A Minibinder for a Strand-and-Loop Surface on a Nitroreductase

The target is a nitroreductase from Actinomycetota, and the site chosen on it mixes three kinds of chemistry. Strands present hydrophobic side chains (V25, V41, V42, L43). A loop around I20, G21 and G22 leaves polar backbone groups exposed. Around these lie charged residues, mostly arginines (R39, R59, R64, R70) but also the acidic E27. A binder has to cover the greasy part without leaving the polar groups unpartnered, and it has to match charge with charge. Every structure and every outcome described here is computed; none has been measured in a laboratory.

Target sequence: MSGVHHAVLKASGWRVAKRIGGMPVLELTTVGSRSGARRTVVLSAPIVEGERIILVASRGGADRDPAWYRNLVANPRVEVTRGRTTACMVARTANPAERAVLWDRVVAAYGGYATYQGRTEREIPLVICEPCGAGAGDPAG

The binder is a 78-residue bundle of three helices. Its second helix crosses the strands and the glycine loop, its third reaches W14 and E27 of the target, and its first touches the target's N-terminal end. Each round changes one or more binder residues and is compared with the baseline, the best design so far.

Starting binder sequence: QAYFNFSPTLSAEEAGEQLLNFAETLLEQSDDKEKAVQEVFDQIQEVQDQFQEAEEDHEEDIAVIRYVAARLDELENQ

Predicted complex (target, then binder):
């Protein structure tokens, strides 16, 4: 009780590690489509490749997509924080051809993703994040 | 099975404490620390999704999750 309670009251300065369990970790901030409220989650990123980041919307194999995925579908401009650096990124769902290429790499990074896919008939989305370009307020431009 | 049963009636602080107790127990008992850490992180993801679905006090929720993740990292490196 007291350790968590004190951390919440004095949470400034806590930092998410760059890796946990051998996999890169980051924070994803999305915008709720109805409220406009910013929502931040801590996620593993199985692939970090130059400026490109791949996320997996697995929710442990549940039958519904995670809220952060639904948010980025509605509003693809997101922020990714790694360590102390926050970057604007544009997130999109990998198409079937892209997914076919990426899936083996995702599972190689963490075999649990194959287990999650086996728990559901939902095809677990892969999310491709790339840096915002000039004029970051217009992801289509 | 290594599922952590998160009660939706718990406060964010209570959920964080239960995640840490789970982490400490699993890591103490496990021969494969990396796998145990991944199992704990899976439960953190489920707790986060339940926080997001509730659409309530997100500042407290994320503060708890950041603290739990930092402690998990420390436990992994002991």
């Amino acid at each position: 009780m007291s350790g968590v309670h004190h951390a919440v009251l004095k949470a400034s300065g806590w930092r998410v590690a760059k890796r946990i369990g051998g996999m890169p970790v980051l924070e994803l901030t999305t915008v709720g489509s109805r409220s406009g409220a910013r929502r931040t989650v801590v996620l593993s990123a199985p692939i970090v490749e130059g400026e490109r980041i791949i996320l997996v919307a697995s929710r442990g194999g549940a039958d519904r997509d995670p809220a952060w995925y639904r948010n980025l579908v509605a509003n693809p401009r997101v922020e990714v924080t790694r360590g102390r650096t926050t970057a604007c990124m544009v997130a999109r769902t990998a198409n079937p051809a892209e997914r076919a290429v990426l899936w083996d790499r995702v599972v190689a990074a963490y075999g649990g993703y194959a287990t999650y896919q086996g728990r559901t008939e939902r095809e677990i989305p892969l999310v491709i994040c790339e840096p915002c370009g000039a004029g970051a307020g217009d992801p289509a431009g | 099975q290594a599922y952590f049963n998160f009660s939706p009636t718990l406060s964010a602080e209570e959920a964080g404490e239960q995640l840490l107790n789970f982490a400490e127990t699993l890591l103490e008992q496990s021969d494969d620390k990396e796998k145990a850490v991944q199992e704990v992180f899976d439960q953190i993801q489920e707790v986060q999704d339940q926080f997001q679905e509730a659409e309530e006090d997100h500042e407290e929720d994320i503060a708890v999750i950041r603290y739990v993740a930092a402690r998990l990292d420390e436990l992994e490196n002991q």

The first round makes the edit E53→K/E55→D/R66→K. It is a far poorer predicted binder, and the baseline stays. On helix 2, E53 forms salt bridges with the target's R64 and R70; K53 has no steady contact. D55, in a loop, gains a salt bridge with R39, and K66 on helix 3 keeps the one with E27. A positive lysine facing arginines probably contributes, though the three edits cannot be separated.

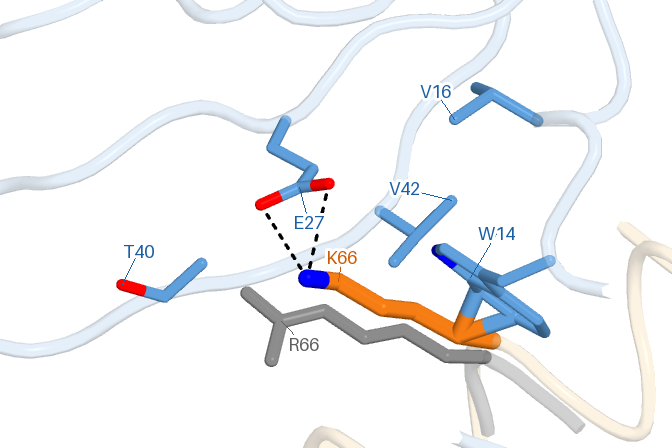
Close-up of R66→K on the binder, old side chain gray and new one orange, with the target's W14, V16, E27, T40 and V42 in blue. In every panel, a dashed line is a polar contact in that particular model; the discussion ignores those that don't recur across predictions.

The next round makes E53→S alone. Predicted affinity is lower, so the baseline is unchanged. The salt bridges to the target's R64 and R70 disappear, and S53 only grazes R39. Serine is small and uncharged, which likely explains the result: here the loss of the acidic group is tested by itself.

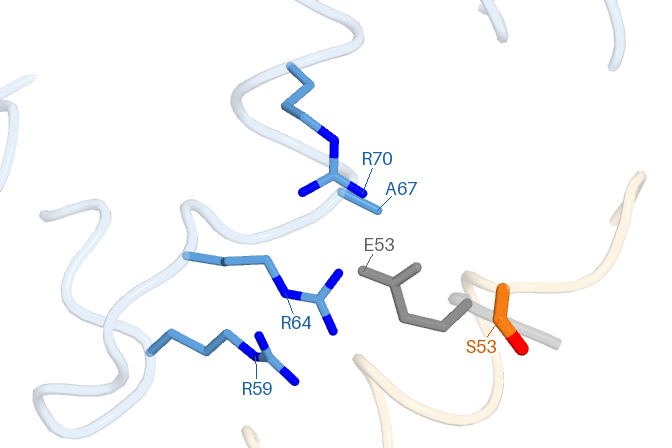
Close-up of E53→S on the binder, with the target's R59, R64, A67 and R70.

Another round makes E34→I/Q38→M/F41→Y, all on helix 2. The predicted effect is strongly negative, and the baseline stays. In the baseline, E34 and Q38 lie against the target's G21, Q38 also hydrogen-bonds to that residue's backbone, and F41 covers I20, V25, V42, L43 and S44. The variant's placement is too uncertain to compare contacts. Replacing the polar Q38 with methionine may leave the G21 backbone without a partner, but the edits come together.

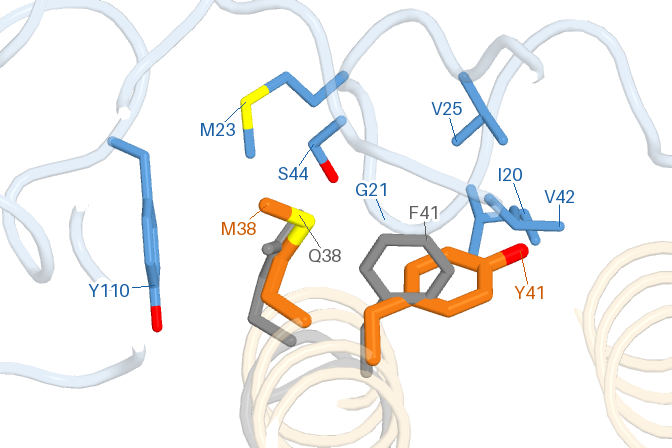
Close-up of F41→Y and Q38→M on the binder, laid onto the earlier pose, with the target's I20, G21, M23, V25, V42, S44 and Y110.

A single edit follows at the same loop, Q38→N. It is a better predicted binder and becomes the new baseline. N38 keeps the amide group, the hydrogen bond to the backbone of the target's G21, and the contact with G21 and Y110. A few contacts elsewhere are even lost, so the contacts do not explain the gain; a shorter side chain may simply suit this spot.

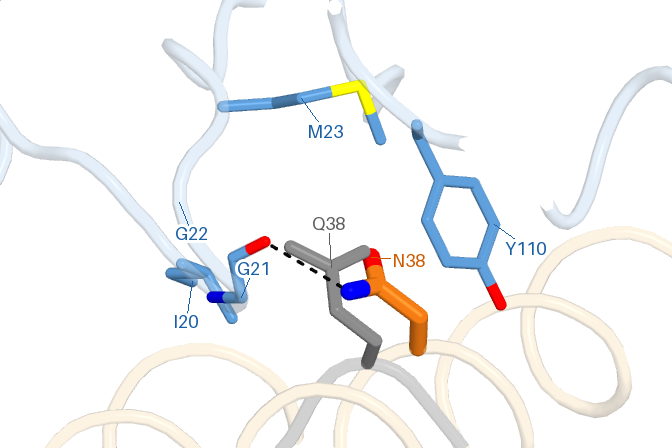
Close-up of Q38→N on the binder, with the target's I20, G21, G22, M23 and Y110.

The new baseline then receives F41→E/H58→Y/A63→E. Predicted affinity falls sharply, and the edits are dropped. F41 lies against the target's V25, V42, L43 and S44, H58 against R39, and A63 has no steady contact. No trustworthy pose shows where the new side chains go. A charged glutamate is a poor match for the hydrophobic surface under position 41, a likely but unisolated cause.

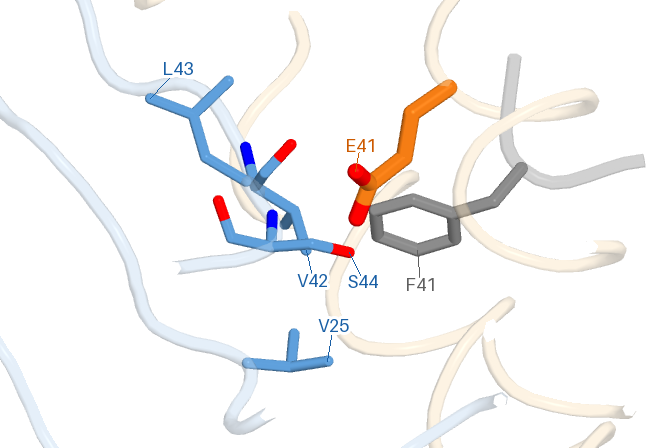
Close-up of F41→E on the binder, laid onto the earlier pose, with the target's V25, V42, L43 and S44.

One turn further along helix 2, the edit is Q45→D. The predicted effect is strongly negative, and the baseline stands. Q45 hydrogen-bonds to the backbone of the target's V42, whereas the position of D45 cannot be predicted reliably. Aspartate is shorter than glutamine, so it may not reach the strand.

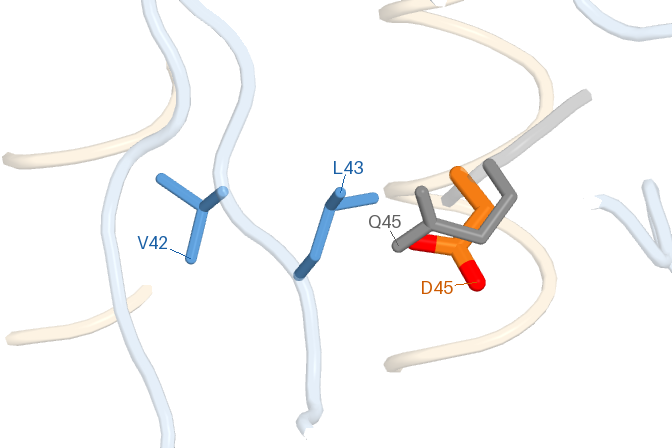
Close-up of Q45→D on the binder, with the target's V42 and L43.

The following round makes N38→I/Q45→L/A70→Y. This is a poorer predicted binder, and the baseline remains. I38 touches the target's G21, M23 and Y110 but loses the hydrogen bond to the G21 backbone. L45 rests on L43 but gives up its bond to the V42 backbone. Y70 gains contact with R15 and V16. The added hydrophobic contact probably does not repay the two lost polar partners, although the edits are not tested apart.

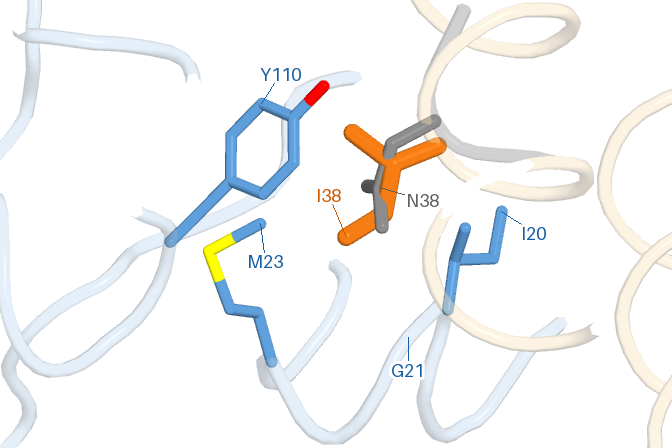
Close-up of N38→I on the binder, with the target's I20, G21, M23 and Y110.

Next comes E39→V/F41→M/I62→L. Predicted affinity rises, and all three edits enter the baseline. V39 hydrogen-bonds through its own backbone to the target's Y110. M41 touches I20 and V25, where F41 covered V25, V42, L43 and S44. L62 keeps T40 but loses V41. Methionine is still hydrophobic and so still suits the surface under position 41, but which edit brings the gain is unknown.

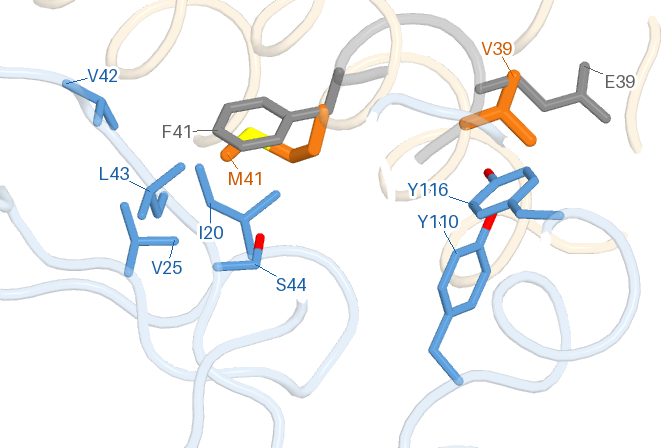
Close-up of F41→M and E39→V on the binder, with the target's I20, V25, V42, L43, S44, Y110 and Y116.

The edit E13→G/D73→G/E76→K touches both outer helices. Predicted affinity is lower, and the baseline is kept. E13 loses its hydrogen bond to the target's S2, G73 touches I20 only faintly, and K76 loses the hydrogen bond to the G21 backbone. Glycine has no side chain to make contacts with, which may account for part of the decline.

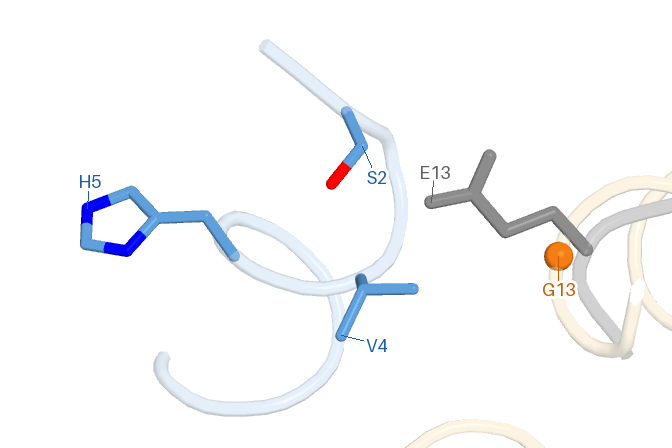
Close-up of E13→G on the binder, with the target's S2, V4 and H5.

Position 38 is then tested alone with N38→D. It is a far poorer predicted binder, and N38 stays. D38 still touches the target's Y110 but loses both its contact with G21 and the hydrogen bond to the G21 backbone. The two side chains are almost the same size, so the likely cause is the exchange of a neutral amide for a negative charge.

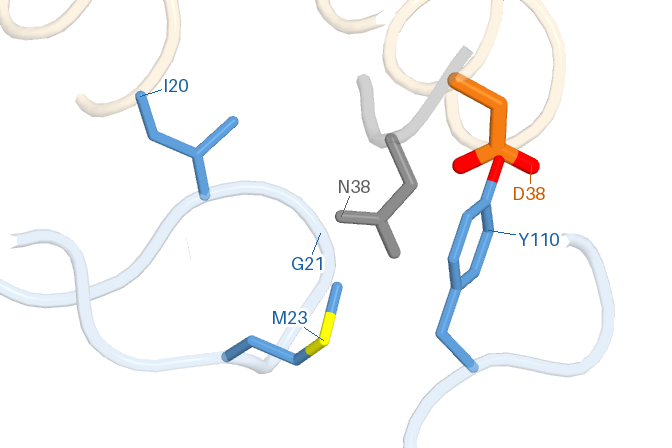
Close-up of N38→D on the binder, with the target's I20, G21, M23 and Y110.

A round at the start of helix 3 and on helix 1 makes L26→V/H58→R/E59→P. Predicted affinity is about the same, and the baseline is not replaced. H58 touches the target's R39 and T40 and hydrogen-bonds to the T40 backbone; R58 does none of this. Positions 26 and 59 have no steady contact before or after. Small gains by Q52, R66 and Y67 may offset the loss.

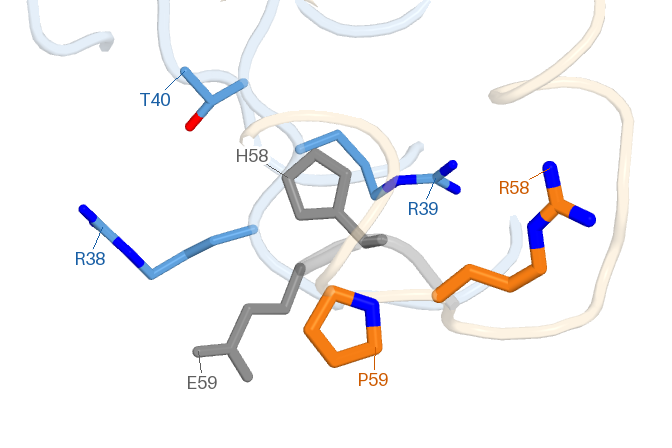
Close-up of H58→R and E59→P on the binder, with the target's R38, R39 and T40.

The edit E13→G/E46→R/R66→K follows. The predicted effect is negative, and the baseline holds. G13 only brushes the target's S2, V4 and H5. E46 has a salt bridge with R59, while R46 merely grazes G60. K66 keeps its salt bridge with E27 but loses W14. Placing an arginine near the target's R59 sets like charges together, a plausible contributor among three changes.

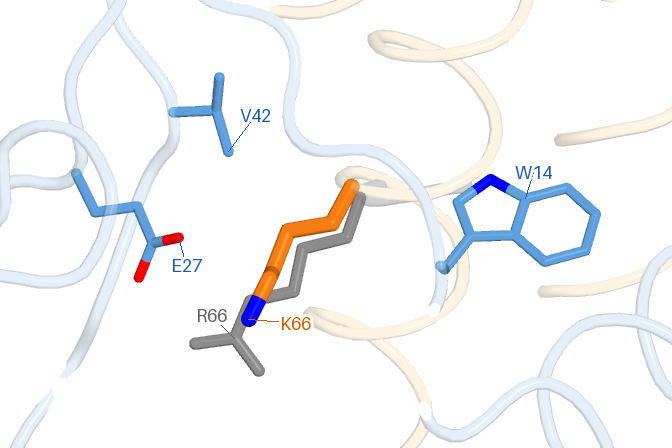
Close-up of R66→K on the binder, with the target's W14, E27 and V42.

Larger side chains arrive with G16→I/E46→W/Q52→W. Predicted affinity falls by a large margin, and the baseline is retained. W52 keeps the target's R39 and A67 and adds V41 and W68, so contact at that position grows. W46, however, loses the salt bridge with R59, and I16 touches nothing. Losing that charge pair may matter, but the contacts do not settle it.

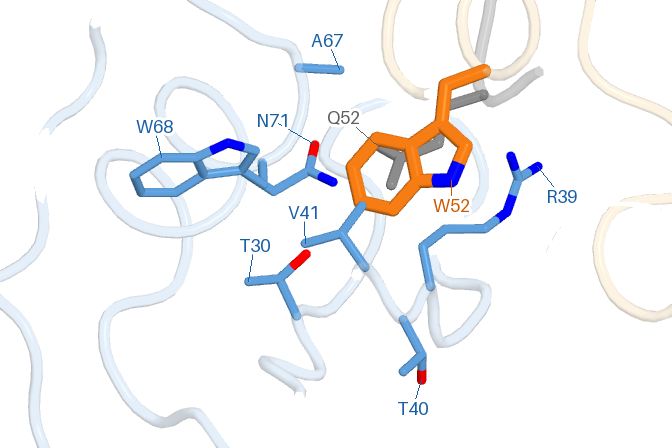
Close-up of Q52→W on the binder, with the target's T30, R39, T40, V41, A67, W68 and N71.

A related round makes E34→D/Q52→F/L62→M. This is a poorer predicted binder, and the baseline is unchanged. D34 still rests on the target's G21 and M62 on T40, while F52 keeps R39 and A67 and adds V41. Nothing in these contacts explains the decline.

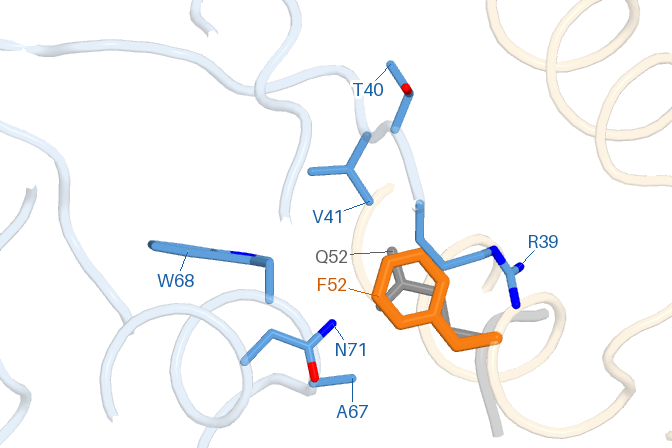
Close-up of Q52→F on the binder, with the target's R39, T40, V41, A67, W68 and N71.

The edit E55→W/V64→L/R66→Q comes next. Predicted affinity is far lower, and the baseline stays. W55 loses a salt bridge with the target's R34, and L64 gains contact with H6. Q66 still touches W14 but has a hydrogen bond to E27 in place of a salt bridge. Two charge pairs vanish together, which likely costs more than the new contacts return.

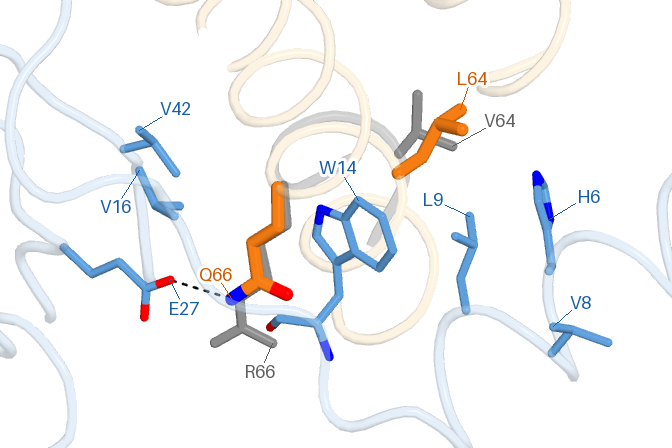
Close-up of R66→Q and V64→L on the binder, with the target's H6, V8, L9, W14, V16, E27 and V42.

All three helices carry edits in the round E17→R/Y67→Q/D73→V. The predicted effect is close to nil, and the baseline is kept. R17 loses contact with the target's S2, and Q67 loses V4. V73 keeps I20 and adds A17; being hydrophobic, it may compensate for the losses.

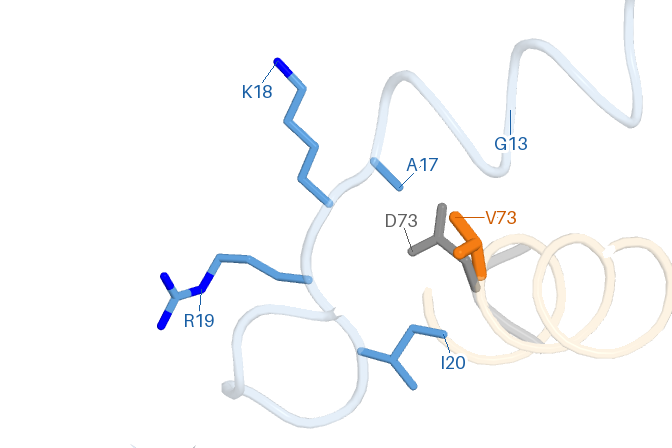
Close-up of D73→V on the binder, with the target's G13, A17, K18, R19 and I20.

The edit Q45→E/D49→E/Q52→A returns to helix 2. It is a better predicted binder and becomes the baseline. E45 keeps the target's L43 and hydrogen-bonds to the S44 backbone. E49 keeps R59, P66 and the hydrogen bond to the A67 backbone, and adds contact with A67, though the salt bridge with R59 is no longer seen. A52 only skims R39 and A67. Glutamate's longer reach may help at position 49, but no edit is isolated.

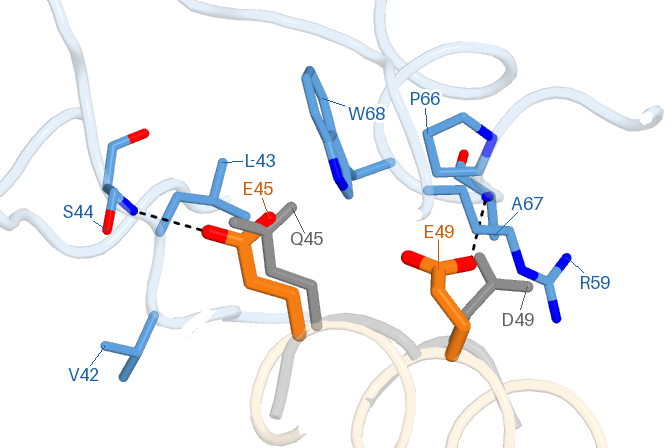
Close-up of D49→E and Q45→E on the binder, with the target's V42, L43, S44, R59, P66, A67 and W68.

That last baseline is the best design overall. It differs from the start by Q38→N, E39→V, F41→M, Q45→E, D49→E, Q52→A and I62→L, and its predicted affinity is far higher than the starting design's.

Final binder sequence: QAYFNFSPTLSAEEAGEQLLNFAETLLEQSDDKEKAVNVVMDQIEEVQEQFAEAEEDHEEDLAVIRYVAARLDELENQ

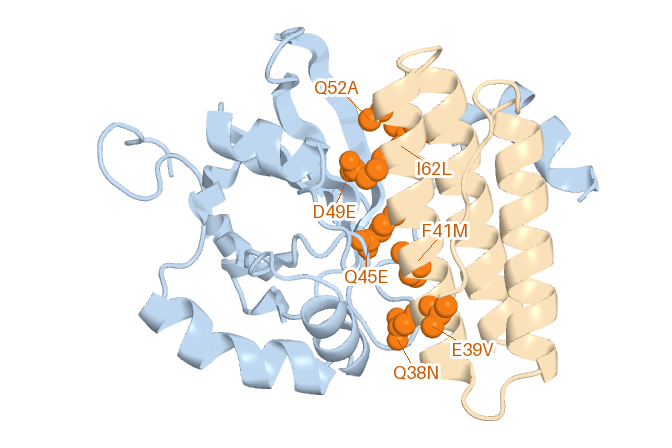
The whole final complex, target pale blue and binder pale orange, with the side chains that differ from the start shown as orange spheres.

What the predictions favor is a second helix that alternates its chemistry to match the target. Position 38 faces the G21 backbone and Y110 and calls for a short, neutral amide: asparagine surpasses glutamine, and aspartate alone is strongly unfavorable. Position 41 faces I20 and V25 and suits an uncharged, hydrophobic side chain such as methionine or phenylalanine; the rounds with tyrosine or glutamate there fare far worse, though each carries other edits. Position 45 needs a side chain that is both polar and long enough for the strand backbone, so glutamine or glutamate, not aspartate. Acidic residues at 46, 49 and 53 suit the arginine-rich edge, with the clearest evidence at 53, where serine alone lowers predicted affinity.

On helix 3, R66 pairs with E27, and every round that replaces it is poorer, always alongside other edits. Positions 58 and 67 look more tolerant, since rounds that remove their contacts change little overall. At 52, the bulky aromatics appear only in poorer rounds and alanine in a better one, a hint that more contact there is not automatically useful. The main things to avoid are positive charge facing the arginines, negative charge at 38, and hydrophobic gains bought by abandoning the exposed backbone.